Substitutions in a minibinder against sirohydrochlorin cobaltochelatase

The target is a sirohydrochlorin cobaltochelatase from Planctomycetota, possibly one domain of the protein: MQWLHDDTGTDSLGIVLIAHGSRRQSANEELERVAEGLRSRGFGCVVPSYLELAHPLIVEGGDICVTRGAKTILLLPYFLSSGRHVAEDLERARKELQERYADKVFLLAGPLGPHSLLVDILQQRVAEALVERDHISTSAQVD

The starting design is a 64-residue minibinder: QLTQSELLQKRKEKNAAYADEVIAELEKQGNLALAEERRKTKKKMMADYQEWIDEAKAEEAREQ

In silico complex, binder last:
């Protein structure tokens, strides 16, 4: 089911999905998988973008969203928290895009945390580690 | 699984396509000055990726 707004509202939203960026390209590839997850949930315009060390940079990602017809563009950070410098860089990018495209709306979401779902993930990680501990004990007893 | 240089080559191509999409739309709108600015941005972006690819290939050769 599409979200509650009409099709023009859904078609007009672009997401600039933001990671920090890494010189190791395999680390940047995770963001593509997250973007595809959002697309499978009905977000038709999701552009993986980076603070640094990879392209598109945030402003370049905003350009792509506008080109694809977005009227509202959400800058969506994919990291747990923002330090002061990162938060300032994100707001600076939002303002630059807003100045460039006066007729569009650029919004900035908060980072992933804090969020109760992250605690659920941590609980699962604890469970996985305790299973691995049991495998280590079993393997050490192999004769 | 793709090597670092192969992953970078894919990203270079994807980013070229992104840039071409933006440039084509600006040309369609008649904004030729901004289209030219975006061509310069594309050139810088392609150079970044080529440098990163060259570095990755050199490192891959040393690891063999």
């Amino acid at each position: 089911m599409q979200w509650l707004h009409d099709d023009t509202g859904t078609d007009s939203l672009g997401i600039v999905l933001i990671a920090h960026g890494s010189r190791r390209q395999s680390a940047n590839e995770e963001l593509e998988r997250v973007a595809e997850g959002l697309r499978s949930r009905g977000f038709g315009c999701v552009v993986p973008s980076y603070l640094e060390l990879a392209h598109p940079l945030i402003v370049e990602g905003g350009d792509i969203c506008v080109t694809r017809g977005a009227k509202t563009i959400l800058l969506l950070p994919y990291f747990l928290s923002s330090g002061r410098h990162v938060a300032e860089d994100l707001e600076r990018a939002r303002k630059e895009l807003q100045e460039r495209y006066a007729d569009k709306v650029f919004l900035l979401a908060g980072p992933l945390g804090p969020h109760s779902l992250l605690v659920d993930i941590l609980q699962q990680r604890v469970a996985e580690a305790l299973v691995e501990r049991d495998h280590i004990s079993t393997s050490a007893q192999v004769d | 699984q793709l090597t670092q240089s192969e992953l970078l080559q894919k990203r270079k191509e994807k980013n070229a396509a992104y840039a071409d999409e933006v440039i084509a739309e600006l040309e369609k709108q008649g904004n030729l000055a901004l289209a030219e600015e975006r061509r310069k941005t594309k050139k810088k972006m392609m150079a970044d990726y080529q440098e990163w690819i060259d570095e990755a290939k050199a490192e891959e050769a040393r690891e063999q």

The binder lays two helices across the target. Its first helix runs from the target's Gln25, Glu29 and Glu32, past a loop containing His55 and Pro56, to a helix bearing Ile64, Thr67 and Arg68. Its second helix meets the target's Asp63 and the same loop, from Leu53 to His55. All structures and binding effects described here are computed, and none has been measured. Each mutant is made from the best design so far and compared with it.

1. Y18E replaces Tyr18, in the binder's first helix, which packs against the target's Pro56 and Ile64. The mutant is predicted to bind better and becomes the best design so far. Glu18 gives up Pro56 but still rests on Ile64, and it forms a salt bridge with the target's Arg68. Pairing with that positive charge probably outweighs the loss of the ring.

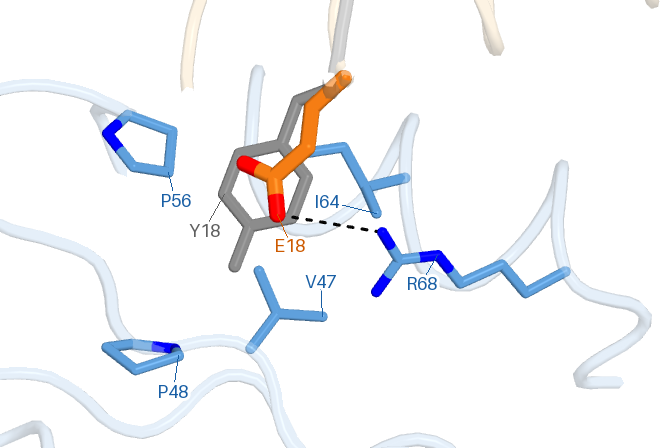
Y18E near the target's Pro56, Ile64 and Arg68, with the old side chain in gray, the new one in orange and target residues in blue. Throughout, dashed lines are the polar contacts of just the one model drawn; the description keeps to bonds found in a majority of the models.

2. E21A shortens the binder's Glu21, which lies against the target's Thr67 and Arg68 and makes its own salt bridge to the arginine. This substitution is predicted to be harmful, so Glu21 stays. Alanine only grazes Thr67 and has no charge to offer Arg68. Even with Glu18 nearby, this glutamate seems to contribute through its charge, its packing or both.

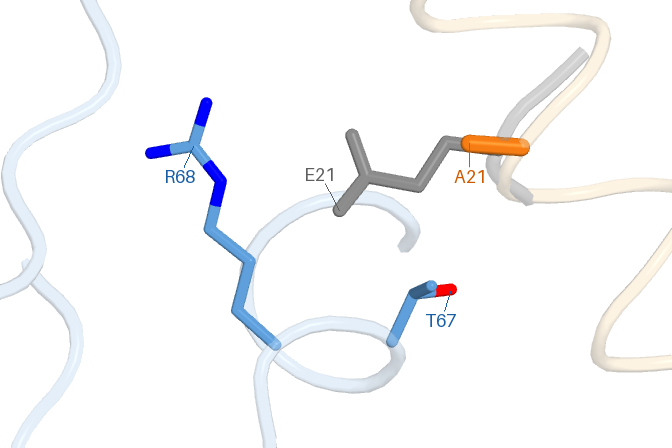
E21A beside the target's Thr67 and Arg68.

3. V22K puts a long, charged side chain in place of the binder's Val22, which sits against the target's Asp63 and Ile64. The mutant is predicted to bind much worse and is discarded. It cannot be placed on the target with confidence, so its contacts are unknown. Although Asp63 might seem a good partner for lysine, the space may suit only a compact, nonpolar group.

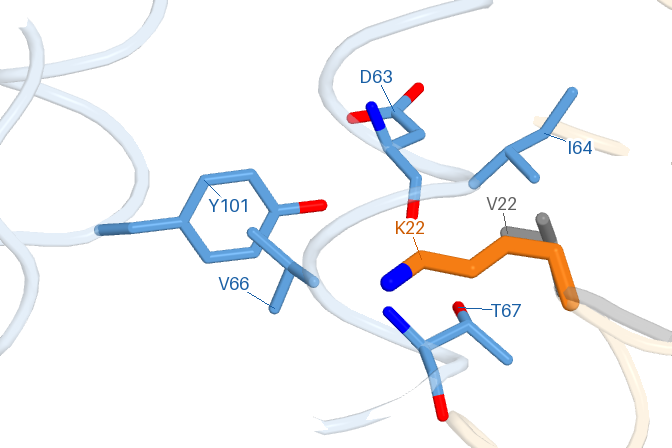
V22K laid onto the earlier design's pose, near the target's Asp63, Ile64, Val66 and Thr67.

4. Y49L alters Tyr49 of the binder's second helix, which packs on the target's His55 and hydrogen-bonds to its backbone. The change is predicted to be harmless but brings no gain, and tyrosine is retained. Leu49 makes no lasting contact with the target. The tyrosine's interactions appear dispensable, perhaps because several other binder residues also hold His55.

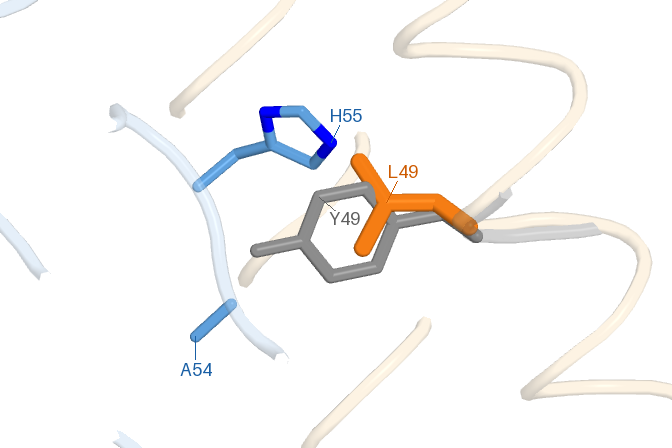
Y49L beside the target's Ala54 and His55.

5. T41K exchanges Thr41, a second-helix residue touching the target's Glu60, for lysine. Predicted binding is about the same, and the substitution is not kept. Despite their opposite charges, Lys41 does not pair with Glu60 or settle against any other target residue. Elsewhere, the binder's Arg11 gains a hydrogen bond to the backbone of the target's Asn28, to no net effect.

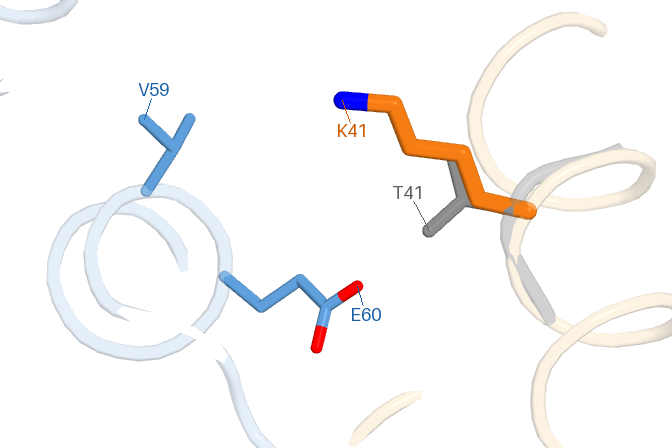
T41K near the target's Val59 and Glu60.

6. M45Q changes Met45, one turn further along the binder, where it packs against the target's His55 and Glu60. This substitution is predicted to be helpful and joins Y18E in the best design so far. Gln45 preserves both contacts and adds a hydrogen bond to Glu60. Glutamine has roughly the reach of methionine, and its amide tip is probably a better match for these polar neighbors.

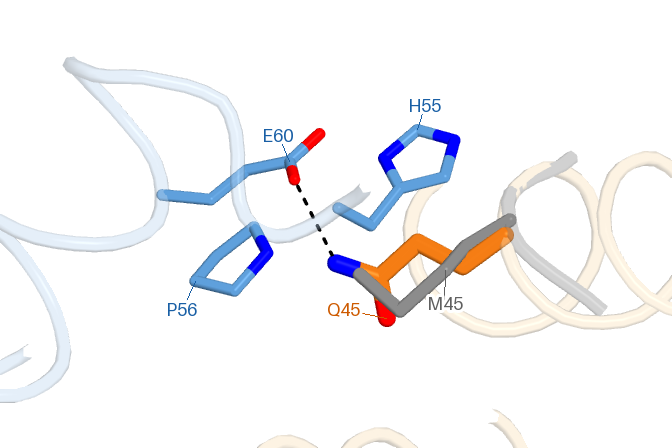
M45Q among the target's His55, Pro56 and Glu60.

7. R11K replaces the binder's Arg11, which hydrogen-bonds to the target's Gln25 and Tyr50 and forms salt bridges with Glu29 and Glu32. The mutant is predicted to bind about equally well, and arginine stays. Lys11 keeps the links to Glu32 and Tyr50 but loses the others, while the binder's Leu7 picks up the target's Ser26. The full arginine network does not seem to be required.

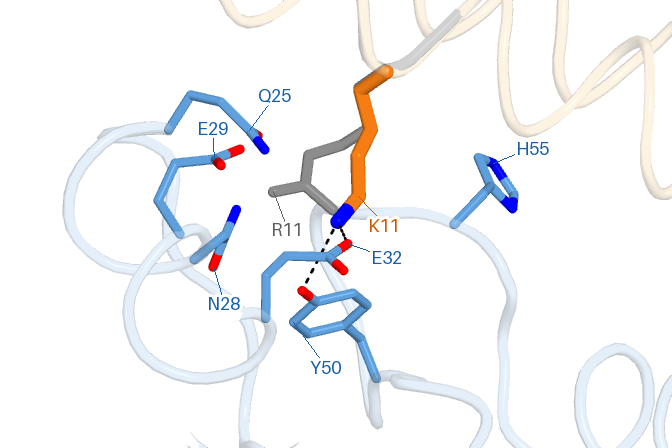
R11K among the target's Gln25, Glu29, Glu32 and Tyr50.

8. E25D removes one methylene group from the binder's Glu25, which rests on the target's Thr67 near the end of the first helix. The substitution is predicted to be neutral and is not adopted. Asp25 touches Thr67 as well. Neither acid forms a salt bridge with the target, so the two probably supply similar, modest packing.

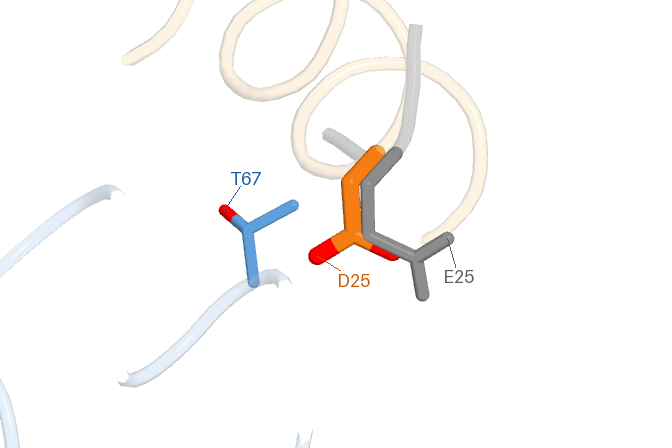
E25D beside the target's Thr67.

9. R11A cuts the binder's Arg11 back to a methyl group, removing the side chain that reaches the target's Gln25, Glu29, Glu32 and Tyr50. This too is predicted to be harmless, though with no advantage it is not carried forward. Ala11 just brushes Gln25. The binder's Leu7 again gains the target's Ser26, and its Gln45 loses hold of Glu60. Exposed polar groups interact well with water, which may explain why so elaborate a network adds so little.

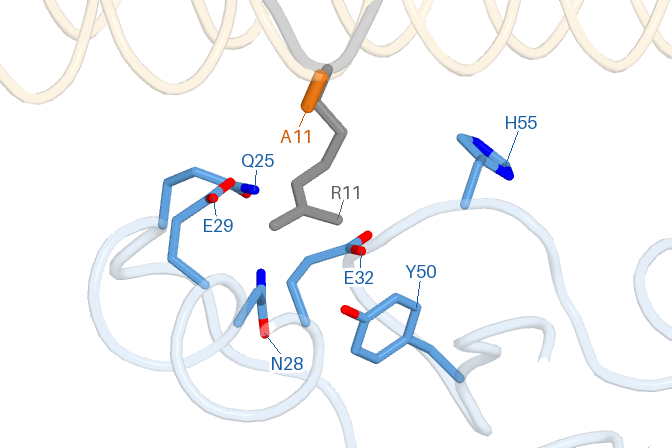
R11A near the target's Gln25, Glu29, Glu32 and Tyr50.

10. W52Q replaces Trp52 in the binder's second helix, whose ring lies across the target's Leu53, Ala54 and His55. The mutant is predicted to bind far worse and is set aside. Gln52 leaves that loop and makes only glancing contact with the target's Arg23 and Gln25. The binder's Gln45 gains a hydrogen bond to His55 but stops packing on Glu60, and the distant bridge from its Glu18 to Arg68 disappears. The broad indole ring probably helps seat the whole binder.

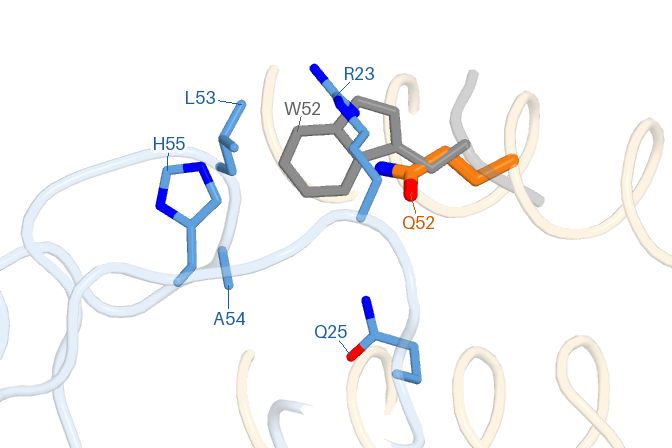
W52Q near the target's Arg23, Gln25, Leu53, Ala54 and His55.

11. N15E introduces an acid at Asn15, in the middle of the binder's first helix, which packs on the target's His55 and hydrogen-bonds to its backbone. The substitution is predicted to be very harmful, and Asn15 remains. Glu15 still touches His55 but loses the hydrogen bond. The binder's Arg11 also loses its bonds to the target's Gln25 and Tyr50, and its Glu18 slips off Ile64. Unlike an amide, a carboxylate cannot donate a hydrogen bond, and its charge may be poorly accommodated here.

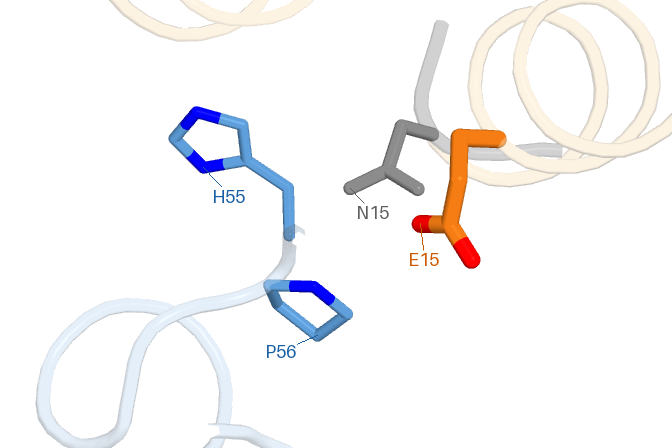
N15E beside the target's His55 and Pro56.

12. T41H puts an imidazole ring where the binder's Thr41 touches the target's Glu60. The mutant is predicted to bind worse and is dropped. His41 finds no stable partner on the target, although the binder's Leu34 now reaches the target's Arg100. Lysine loses the same Glu60 contact without a penalty, so the contacts do not explain this result.

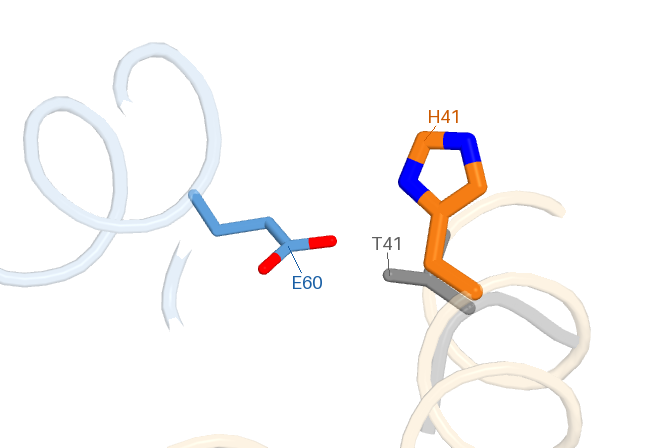
T41H beside the target's Glu60.

13. L8H makes a polar residue of the binder's Leu8, which packs against the target's Gln25. This change is predicted to be harmful, so leucine stays. Yet His8 keeps the packing and hydrogen-bonds to Gln25 and to the backbone of the target's Arg23, while the binder's Gln4 and Arg11 also gain contacts. These additions do not account for the decline. The cost of stripping water from histidine, or its weaker preference for a helix, may be responsible.

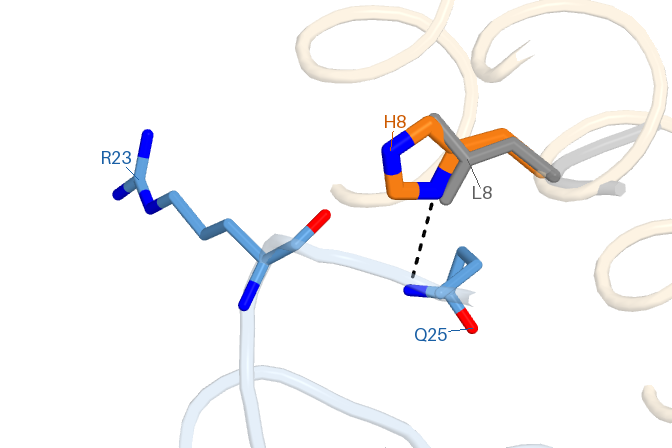
L8H near the target's Arg23 and Gln25.

14. E18D shortens the binder's Glu18, which rests on the target's Ile64 and pairs with Arg68. Predicted binding is essentially unchanged, and glutamate is retained. Asp18 makes both interactions, suggesting that charge matters more here than exact length. The binder's Lys14 loses a salt bridge to the target's Glu32 and moves near the like-charged Arg68, without an evident overall cost.

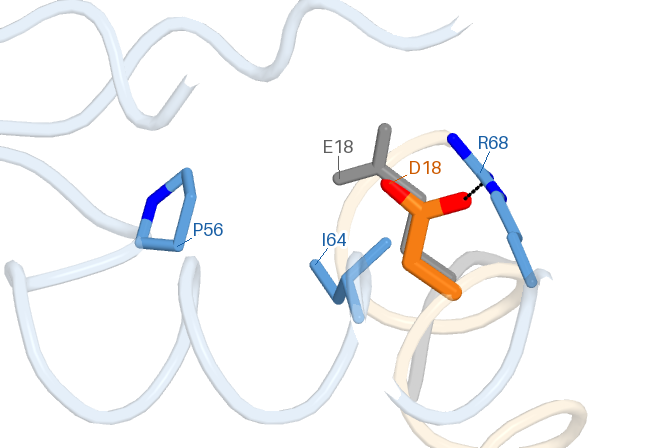
E18D near the target's Pro56, Ile64 and Arg68.

15. N15S places a smaller polar side chain at the binder's Asn15, the residue bonded to the backbone of the target's His55. The mutant is predicted to bind worse and is not kept. Ser15 scarcely reaches His55. Hydrogen bonds from the binder's Arg11 to the target's Gln25 and Tyr50, and from its Gln45 to Glu60, also vanish. Serine can donate a hydrogen bond, but it is probably too short to make this one.

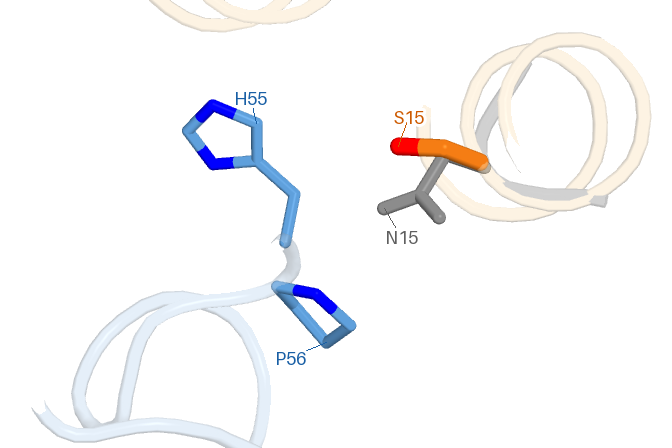
N15S beside the target's His55 and Pro56.

16. Q1M changes the binder's N-terminal Gln1, which lies outside the helices and has no persistent contact with the target. The substitution is predicted to make little difference, and Gln1 stays. Met1 likewise remains free of the target, so its greater hydrophobicity presumably has nothing to act on.

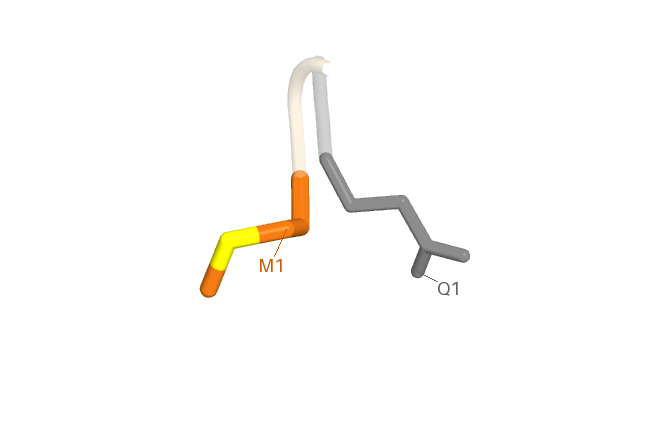
Q1M, with no target residue close enough to be drawn.

17. E18K reverses the charge of the binder's Glu18, next to the target's Ile64 and Arg68. The mutant is predicted to bind much worse and is rejected. No reliable bound arrangement emerges, so the reason can only be inferred. Lysine would replace attraction to Arg68 with repulsion, which fits the preference for either acid at this position.

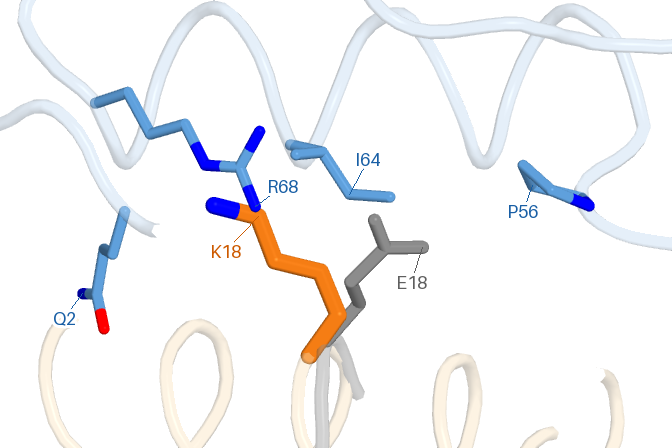
E18K laid onto the earlier design's pose, near the target's Pro56, Ile64 and Arg68.

18. E25Y sets an aromatic ring in place of the binder's Glu25, which touches the target's Thr67. This substitution is predicted to be helpful and enters the best design so far. Tyr25 covers the target's Val66 as well as Thr67, probably burying nonpolar surface that neither acid reaches. Shifts elsewhere may contribute: the binder's Arg11 gains the target's Asn28, its Leu34 packs on Arg100, and its Arg38 no longer sits near that like charge. The binder's Gln45 loses Glu60, so that hydrogen bond is apparently not essential.

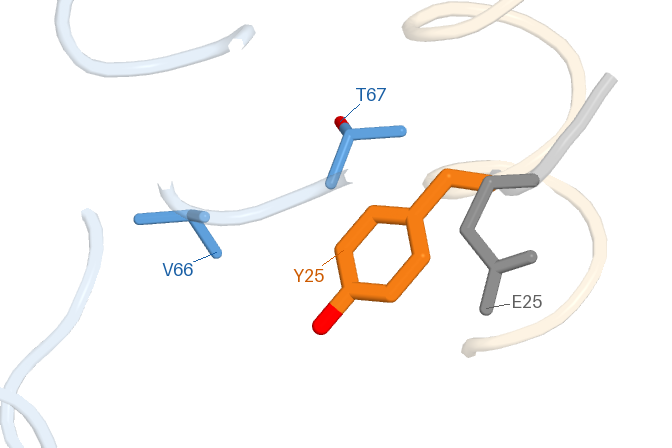
E25Y beside the target's Val66 and Thr67.

19. N15F brings a large nonpolar ring to the binder's Asn15, which lies against the target's His55 and bonds to its backbone. The mutant is predicted to bind worse, leaving asparagine in place. Phe15 packs on both His55 and Pro56 of the target but cannot make the backbone bond. The binder's Gln45 gains a hydrogen bond to His55, while its Thr41 leaves Glu60. Glutamate, serine and phenylalanine all lose the backbone bond, which makes it the likeliest reason asparagine is preferred.

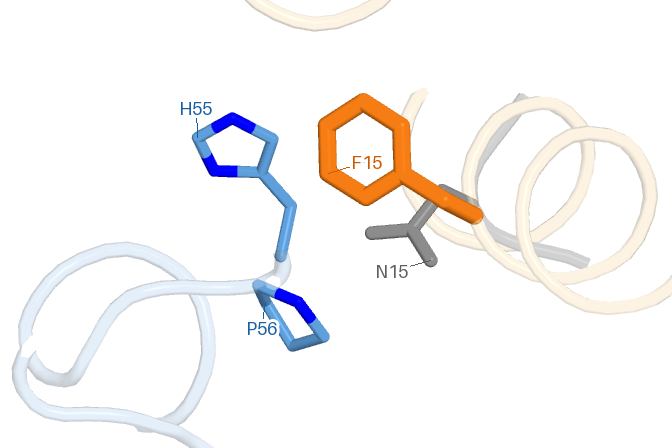
N15F beside the target's His55 and Pro56.

The best design overall is Y18E+E25Y+M45Q. It has a confidently modelled interface and is predicted to bind far better than the starting design. Its sequence is: QLTQSELLQKRKEKNAAEADEVIAYLEKQGNLALAEERRKTKKKQMADYQEWIDEAKAEEAREQ

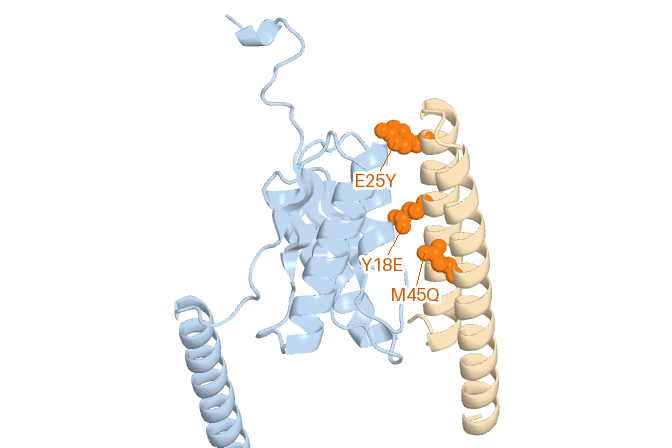
The final complex, with the target in pale blue, the binder in pale orange and the side chains that differ from the start as orange spheres.

The predictions favor a binder that holds two parts of this target. At the target's Leu53 to His55 loop, they favor the broad ring of the binder's Trp52 and the amide of its Asn15, which reaches the His55 backbone. Glutamine is preferred to methionine at binder position 45, beside the target's His55 and Glu60. Along the target helix from Asp63 to Arg68, they favor acids at binder positions 18 and 21 to pair with Arg68, a compact valine at 22 against Ile64, and tyrosine at 25 to cover Val66 and Thr67.

Binder positions 1, 11 and 49 tolerate the substitutions tried, even though Arg11 and Tyr49 look well connected. The predictions argue most strongly against lysine at binder position 18 or 22, an acid at 15, and exchanging the ring at 52 for glutamine. They also disfavor serine or phenylalanine at 15, alanine at 21, and histidine at 8 or 41. For predicted binding to this surface, a few well-matched side chains matter more than the sheer number of contacts.